The target is a bacterial DUF2171 domain-containing protein.

Target sequence: MPDTSQIKEHMDVISSDKKTVGKVDHLEGADKIKLTKQSSPDGDHHHFIPVAWIDHVDQHVHLTKSGADITAHWEHEGRK

Starting nanobody, numbered sequentially along the chain: EVQLAESGGGLVEPGGSLRLSCAASGRTVSNFVLGWGRQAPGKQRELVATINSFGHTYYVDSVKGRFTISRDNAKNTVYLQMNSLKPEDTAVYYCNALDSDDYRESYESWGQGTQVTVSS

Predicted starting complex, target first:
């Protein structure tokens, strides 16, 4: 498991193809990163990234998936 | 405060194209979600397309493949390219700017609207 202790609000979330796909709102529980509403296409919902997708964390949260994969598969707010 | 000014509306034949522009002023909107809504007579305003600061887009199903939203942050402007227009696209089109960060109060602004009429 990547070290999530360095993940802070407002950090950029970076895809494997080096696109900024959103910003961190906060860690949700032990296993998800909640992204800001402004990271969603309509600006009115949150999306969630599994911590399992993290490649590494520096000033940014770097993911193992491409931007297209992330936006195609990320969890929407209100899903069970 | 953000002021929004739409342009590019008009009368067009079915199958035609229009390009709407919306210039924002008062403050920079580069971190806002920008979008377009429309309101046909006797109907509620519906969201048509949005684009966030990361380039993620949303389209209502009725316009997918025909409309393209884009933004130019250097010009503080959002555009809607409307192709293959149909009579049911007839409406007043409104520009929208949304800043809904959970850490601050949400802010939303709408423009005054530009009429699009699709008629033979």
């Amino acid at each position: 498991m990547p070290d999530t202790s360095q993940i802070k609000e407002h950090m950029d979330v970076i895809s494997s193809d080096k696109k900024t796909v959103g910003k961190v709102d906060h860690l949700e529980g032990a296993d998800k990163i909640k992204l800001t509403k402004q990271s969603s296409p309509d600006g009115d919902h949150h999306h969630f990234i599994p911590v399992a997708w993290i490649d590494h964390v520096d000033q940014h949260v770097h993911l193992t998936k491409s931007g297209a994969d992330i936006t195609a598969h990320w969890e929407h707010e209100g899903r069970k | 405060e953000v002021q929004l000014a739409e342009s590019g509306g008009g009368l067009v034949e079915p199958g035609g194209s229009l390009r709407l522009s919306c210039a924002a002023s008062g403050r920079t909107v580069s971190n806002f979600v920008l979008g377009w809504g429309r309101q046909a007579p006797g109907k509620q305003r519906e969201l048509v397309a949005t684009i966030n600061s990361f380039g993620h887009t949303y389209y209502v199903d009725s316009v997918k493949g025909r409309f393209t939203i884009s933004r130019d942050n250097a010009k503080n402007t959002v555009y809607l390219q409307m192709n293959s227009l149909k009579p049911e696209d007839t409406a007043v089109y409104y520009c929208n700017a949304l800043d809904s960060d959970d850490y601050r109060e949400s802010y939303e602004s709408w423009g005054q609207g530009t009429q699009v009429t699709v008629s033979s």

All structures and outcomes here are computed predictions of the interface, and none has been checked by experiment.

## Design 1: V33T/S100T

In the binder, V33 of CDR1 rests against target D42, and S100 of CDR3 hydrogen-bonds to the backbone of target G43. Changing both to threonine is predicted to stabilize the complex, and this design becomes the running best.

T33 touches target D42 and G43. T100 keeps the G43 bond, leans on target K37 and bonds through its backbone to target Q38, while binder Y103 loses a hydrogen bond to target D25. Threonine offers both a hydroxyl and a methyl group, which may suit this polar loop, though neither mutation is tested alone.

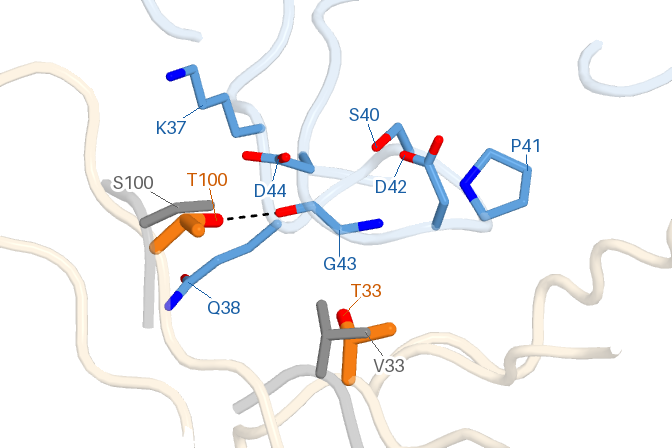
V33T/S100T near target K37, Q38, D42 and G43, with old side chains in gray, new ones in orange and target residues in blue. These views use one predicted model apiece and draw its polar contacts as dashes; the discussion ignores those that don't recur across predictions.

## Design 2: I51L/N52Q

In CDR2, binder I51 only grazes target P41, whereas N52 touches it and hydrogen-bonds to the target backbone at Q38, S39 and S40. The predicted effect of I51L/N52Q is strongly negative.

No reliable binding mode emerges. Glutamine's extra methylene could push the amide out of register with the backbone, although I51L may also contribute.

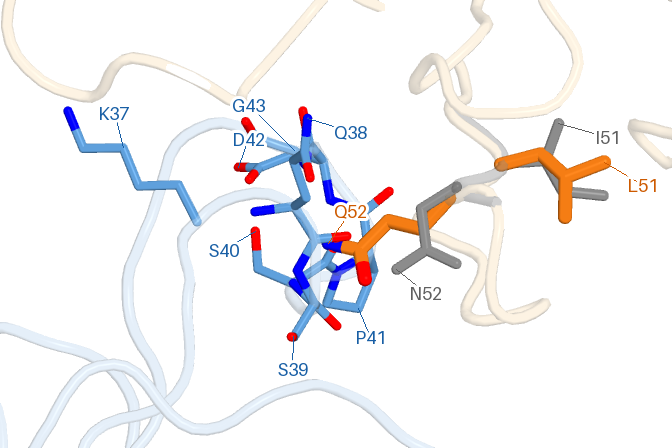
I51L/N52Q laid onto the earlier pose, beside target Q38 through P41.

## Design 3: T100N/D102T

Binder T100 contacts target K37, Q38 and G43, while binder D102 bonds to target H46 and sits near the like charge of target D25. T100N/D102T is predicted to be harmless but brings no gain, so it is not kept.

N100 now hydrogen-bonds to target D44, and T102 to target D25. The new bonds and the relief of repulsion may simply offset the lost contacts.

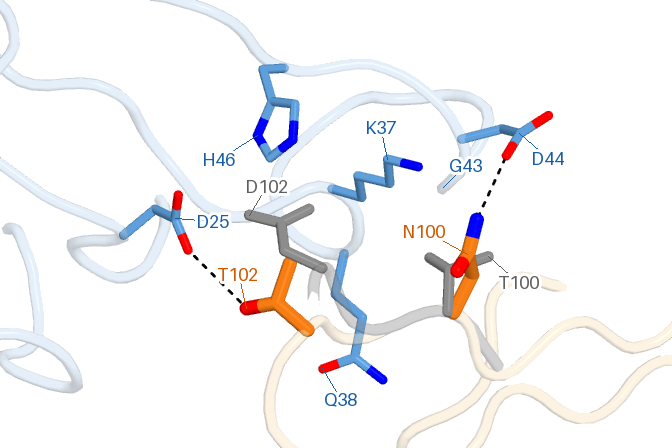
T100N/D102T with target D25, K37, G43, D44 and H46.

## Design 4: T100V/Y103W

Valine removes the hydroxyl from binder T100, which bonds to target G43, and tryptophan enlarges binder Y103, which brushes target E9 and D25. Together they are predicted to destabilize the complex severely.

The binder cannot be placed with confidence. Either a lost hydrogen bond or a bulky ring beside an acidic patch could be responsible.

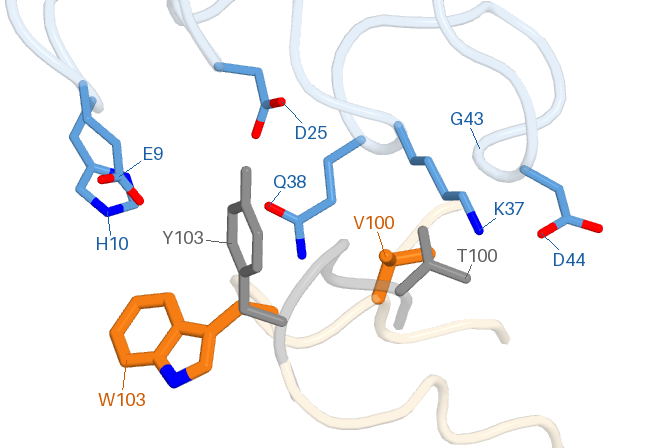
T100V/Y103W laid onto the earlier pose, near target E9, H10, D25 and G43.

## Design 5: S106E

Binder S106, in CDR3, has no consistent partner on the target. Glutamate here leaves the prediction essentially unchanged, and design 1 remains the running best.

E106 forms a salt bridge with target K37 but also approaches target D44, so attraction and repulsion may cancel.

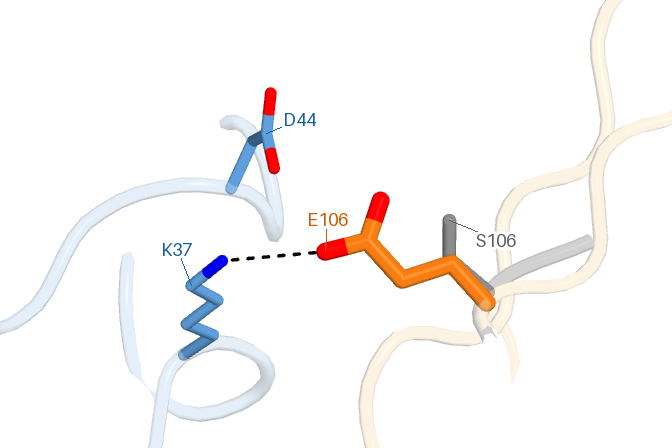
S106E with target K37 and D44.

## Design 6: L98D

Binder L98, in CDR3, makes light contact with target D42, G43 and D44. Aspartate in its place is predicted to be very harmful.

The model finds no convincing arrangement for the complex. A likely reason is that the mutation replaces a nonpolar side chain with a negative charge beside two target aspartates.

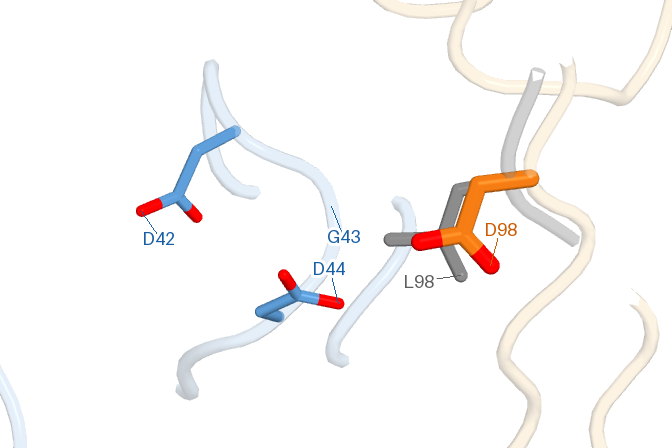
L98D beside target D42, G43 and D44.

## Design 7: T50S/T57P

In CDR2, binder T50 bonds to the backbone of target P41 and rests against target D42, while binder T57 just reaches P41. T50S/T57P has a large negative predicted effect.

The binding mode becomes uncertain. Serine keeps the hydroxyl but gives up a methyl group, and proline restricts the backbone and may distort CDR2. Their effects cannot be separated.

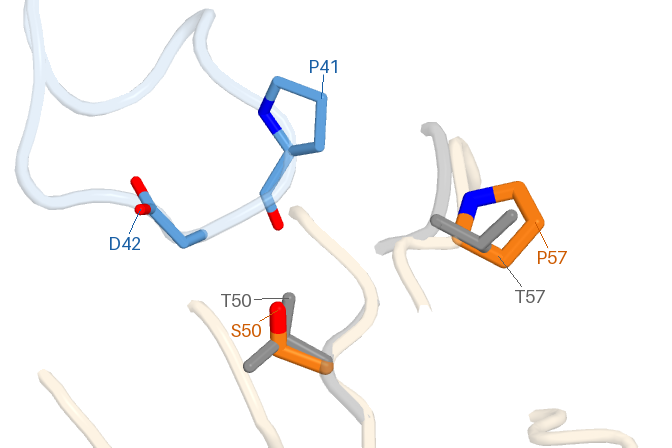
T50S/T57P laid onto the earlier pose, with target P41 and D42.

## Design 8: D99H/T100E

Binder D99 hydrogen-bonds to target Q38, and its neighbor T100 contacts target K37, Q38 and G43. D99H/T100E is predicted to be harmful and is discarded.

H99 and the E100 backbone both still bond to Q38, but position 100 loses K37 and G43. Binder R104 gains salt bridges to target E9 and D25, and binder D102 no longer lies close to D25. These gains apparently fail to compensate, perhaps because E100 brings negative charge toward the acidic loop around G43.

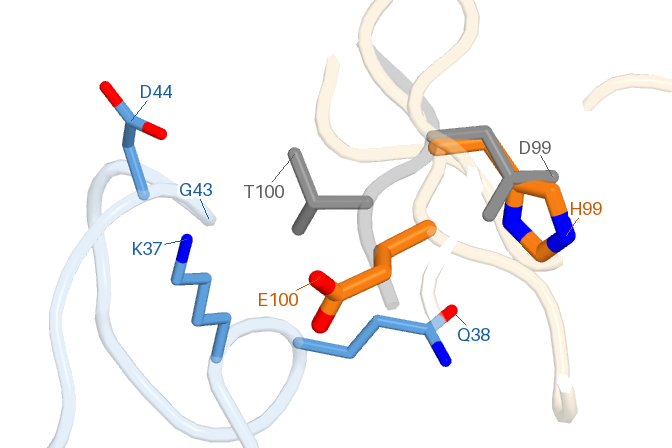
D99H/T100E with target K37, Q38, G43 and D44.

## Design 9: Y103L/S106E

Binder Y103 has only marginal contact with target E9 and D25, and binder S106 has no steady contact. The predicted effect of Y103L/S106E is positive, making this the running best.

L103 lies against target H10, and E106 forms a salt bridge with target K37. Binder T100 and D101 add close contacts with target G43 and Q38, respectively, although binder N52 loses its Q38 bond and binder D102 nears the like charge of target E9. Since S106E alone makes no difference, the gain probably comes from leucine fitting against the histidine ring, or from the two mutations cooperating.

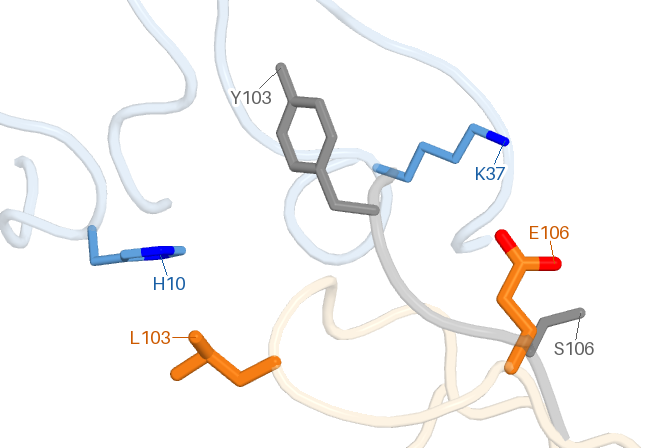
Y103L/S106E with target H10 and K37, the old binder laid onto the new pose.

## Design 10: N31S/Y58K

Binder N31, in CDR1, skims target Q38, and binder Y58, in CDR2, sits against target P41. N31S/Y58K is predicted to destabilize the complex greatly.

No dependable placement is found. Aromatic rings pair well with proline, so losing the tyrosine is a plausible cause, but N31S cannot be excluded.

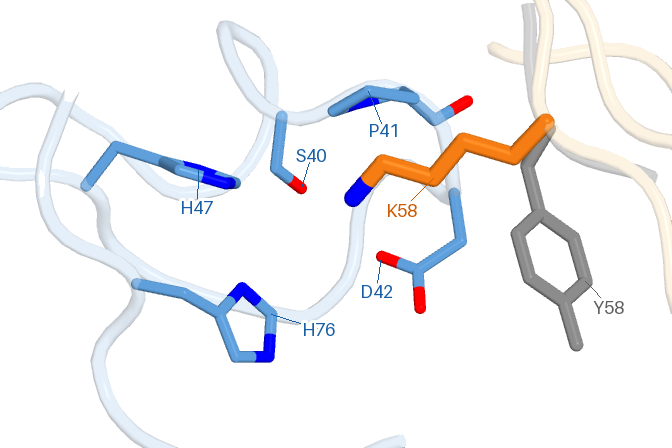
Y58K laid onto the earlier pose, near target S40, P41 and D42.

## Design 11: H56D/D101L

Binder H56, in CDR2, bonds to the backbone of target V21 and nestles among target V21, P41, T71 and W74. Binder D101 touches target Q38. The prediction for H56D/D101L is sharply negative.

The complex has no well-defined geometry. Aspartate would put a charge in a largely nonpolar site and, unlike histidine, cannot normally donate a hydrogen bond from its side chain. D101L may add to the damage.

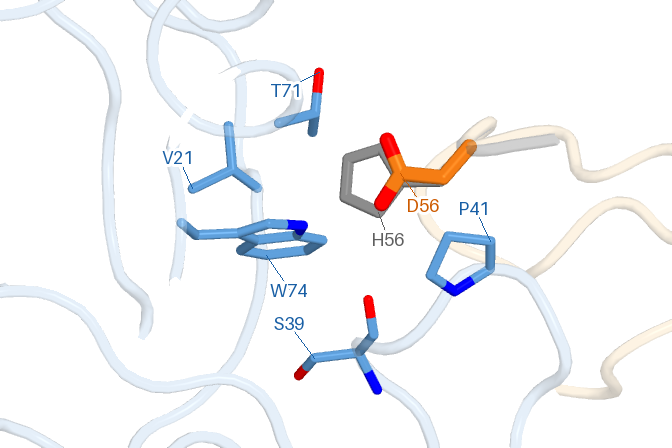
H56D laid onto the earlier pose, among target V21, P41, T71 and W74.

## Design 12: I51T

Binder I51 is in slight contact with target P41. Threonine here is predicted to be helpful, and the mutation joins the running best.

T51 touches P41 just as lightly, so the contacts do not explain the gain. An indirect effect on the shape of CDR2 is possible.

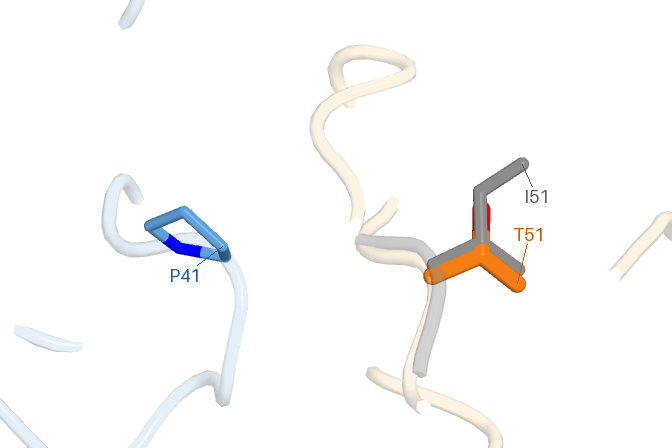
I51T beside target P41.

## Design 13: T50L/H56S

Binder T50 contacts target P41 and D42, and binder H56 occupies the site formed by target V21, P41, T71 and W74. Changing them to leucine and serine is predicted to be highly harmful.

The model cannot settle on a binding mode. Leucine lacks the hydroxyl for a bond to the P41 backbone, and serine is probably too small to replace the histidine ring. Either could account for the result.

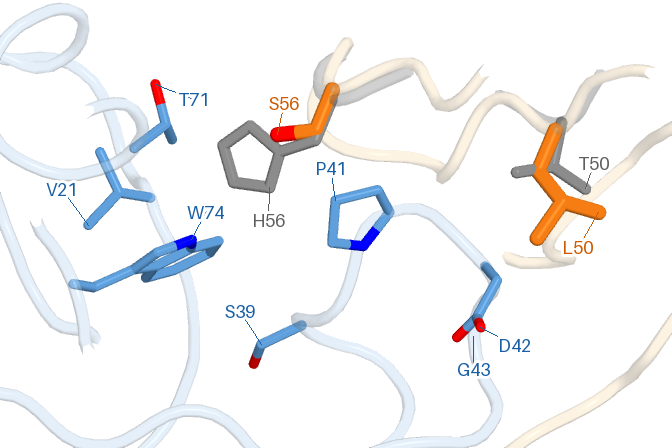
T50L/H56S laid onto the earlier pose, with target V21, P41, D42, T71 and W74.

## Design 14: E106G

In the running best, binder E106 lies near the like charge of target D44, and its bridge to target K37 is no longer evident. E106G is predicted to destabilize the complex substantially.

The binder shifts, leaving G106 faintly touching target K18, K19 and T20. Binder N31 loses its backbone bond to target Q38, and binder N52 and T100 lose close contacts with target P41 and G43, respectively. Because serine and glutamate are both tolerated here, glycine's flexibility is a likelier cause than the loss of charge.

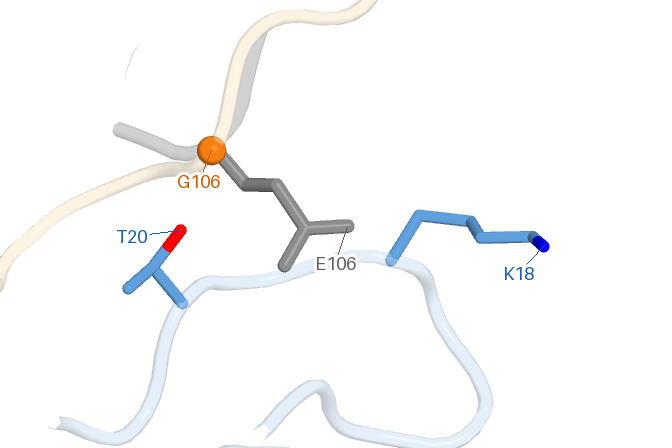
E106G with target K18 and T20, the old binder laid onto the new pose.

## Design 15: F54W

Binder F54, in CDR2, fits against target T20, V21, G22, K23, Q38 and S39. With tryptophan in its place, the predicted effect is strongly negative.

No credible bound arrangement results. The site seems closely matched to a phenyl ring, with little room for the larger indole.

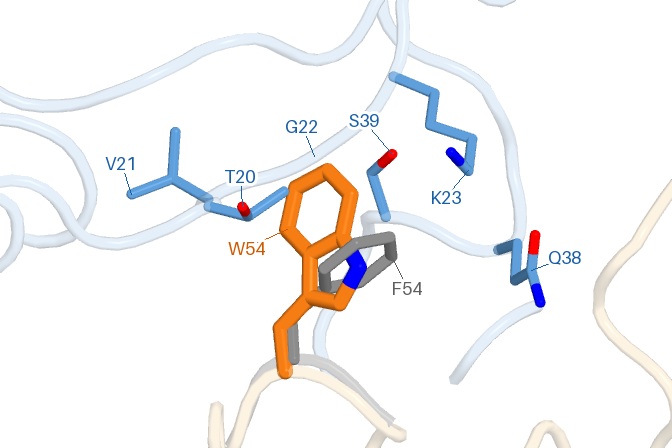
F54W laid onto the earlier pose, with target T20 through K23, Q38 and S39.

## Design 16: F54D

Aspartate now replaces binder F54 and its contacts with target T20 through K23, Q38 and S39. This mutation is predicted to be very harmful.

The binder again lacks a trustworthy placement. A small, charged side chain probably cannot cover the surface that the ring does. Together with F54W, this suggests that the site selects for both size and nonpolar character.

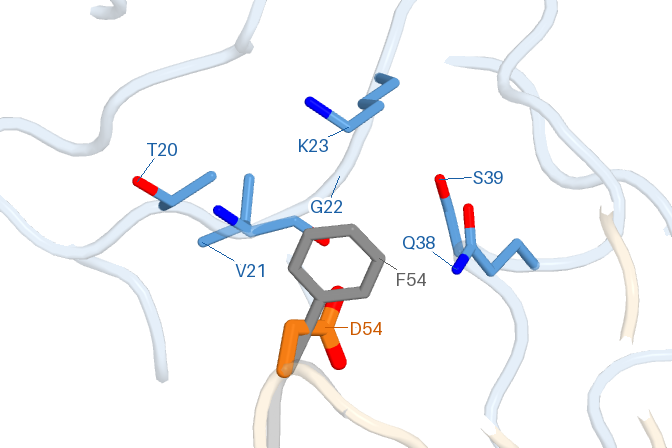
F54D laid onto the earlier pose, with target T20 through K23, Q38 and S39.

## What the predictions favor

The best design overall is design 12, which carries V33T/I51T/S100T/Y103L/S106E. Its interface is confidently modelled and is predicted to be far better than the starting one.

Final sequence: EVQLAESGGGLVEPGGSLRLSCAASGRTVSNFTLGWGRQAPGKQRELVATTNSFGHTYYVDSVKGRFTISRDNAKNTVYLQMNSLKPEDTAVYYCNALDTDDLREEYESWGQGTQVTVSS

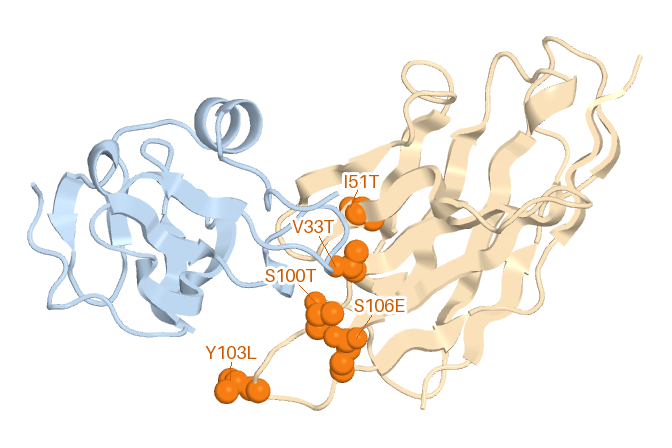
The final complex, with the target in pale blue, the binder in pale orange and the side chains that differ from the start as orange spheres.

The predictions favor a CDR2 that grips the target's Q38–D42 segment and the surface around target V21. Binder position 54 wants phenylalanine, with neither tryptophan nor aspartate tolerated. Binder T50 and N52 supply short polar side chains that bond to the target backbone, H56 supplies a ring that also hydrogen-bonds, and Y58 covers target P41. These four appear worth preserving, though each is changed only alongside another mutation. Threonine is preferred to isoleucine at binder position 51.

Against the target's acidic D42–D44 loop, the favored binder residues are uncharged: threonine at 33 and 100, and leucine at 98. Leucine at binder position 103, in company with E106, suits target H10. The predictions argue against negative charge at 98, probably also at 56 and 100, and against glycine at 106. Added salt bridges alone do not ensure a better predicted interface; close fit and hydrogen bonds to the target backbone seem to matter more.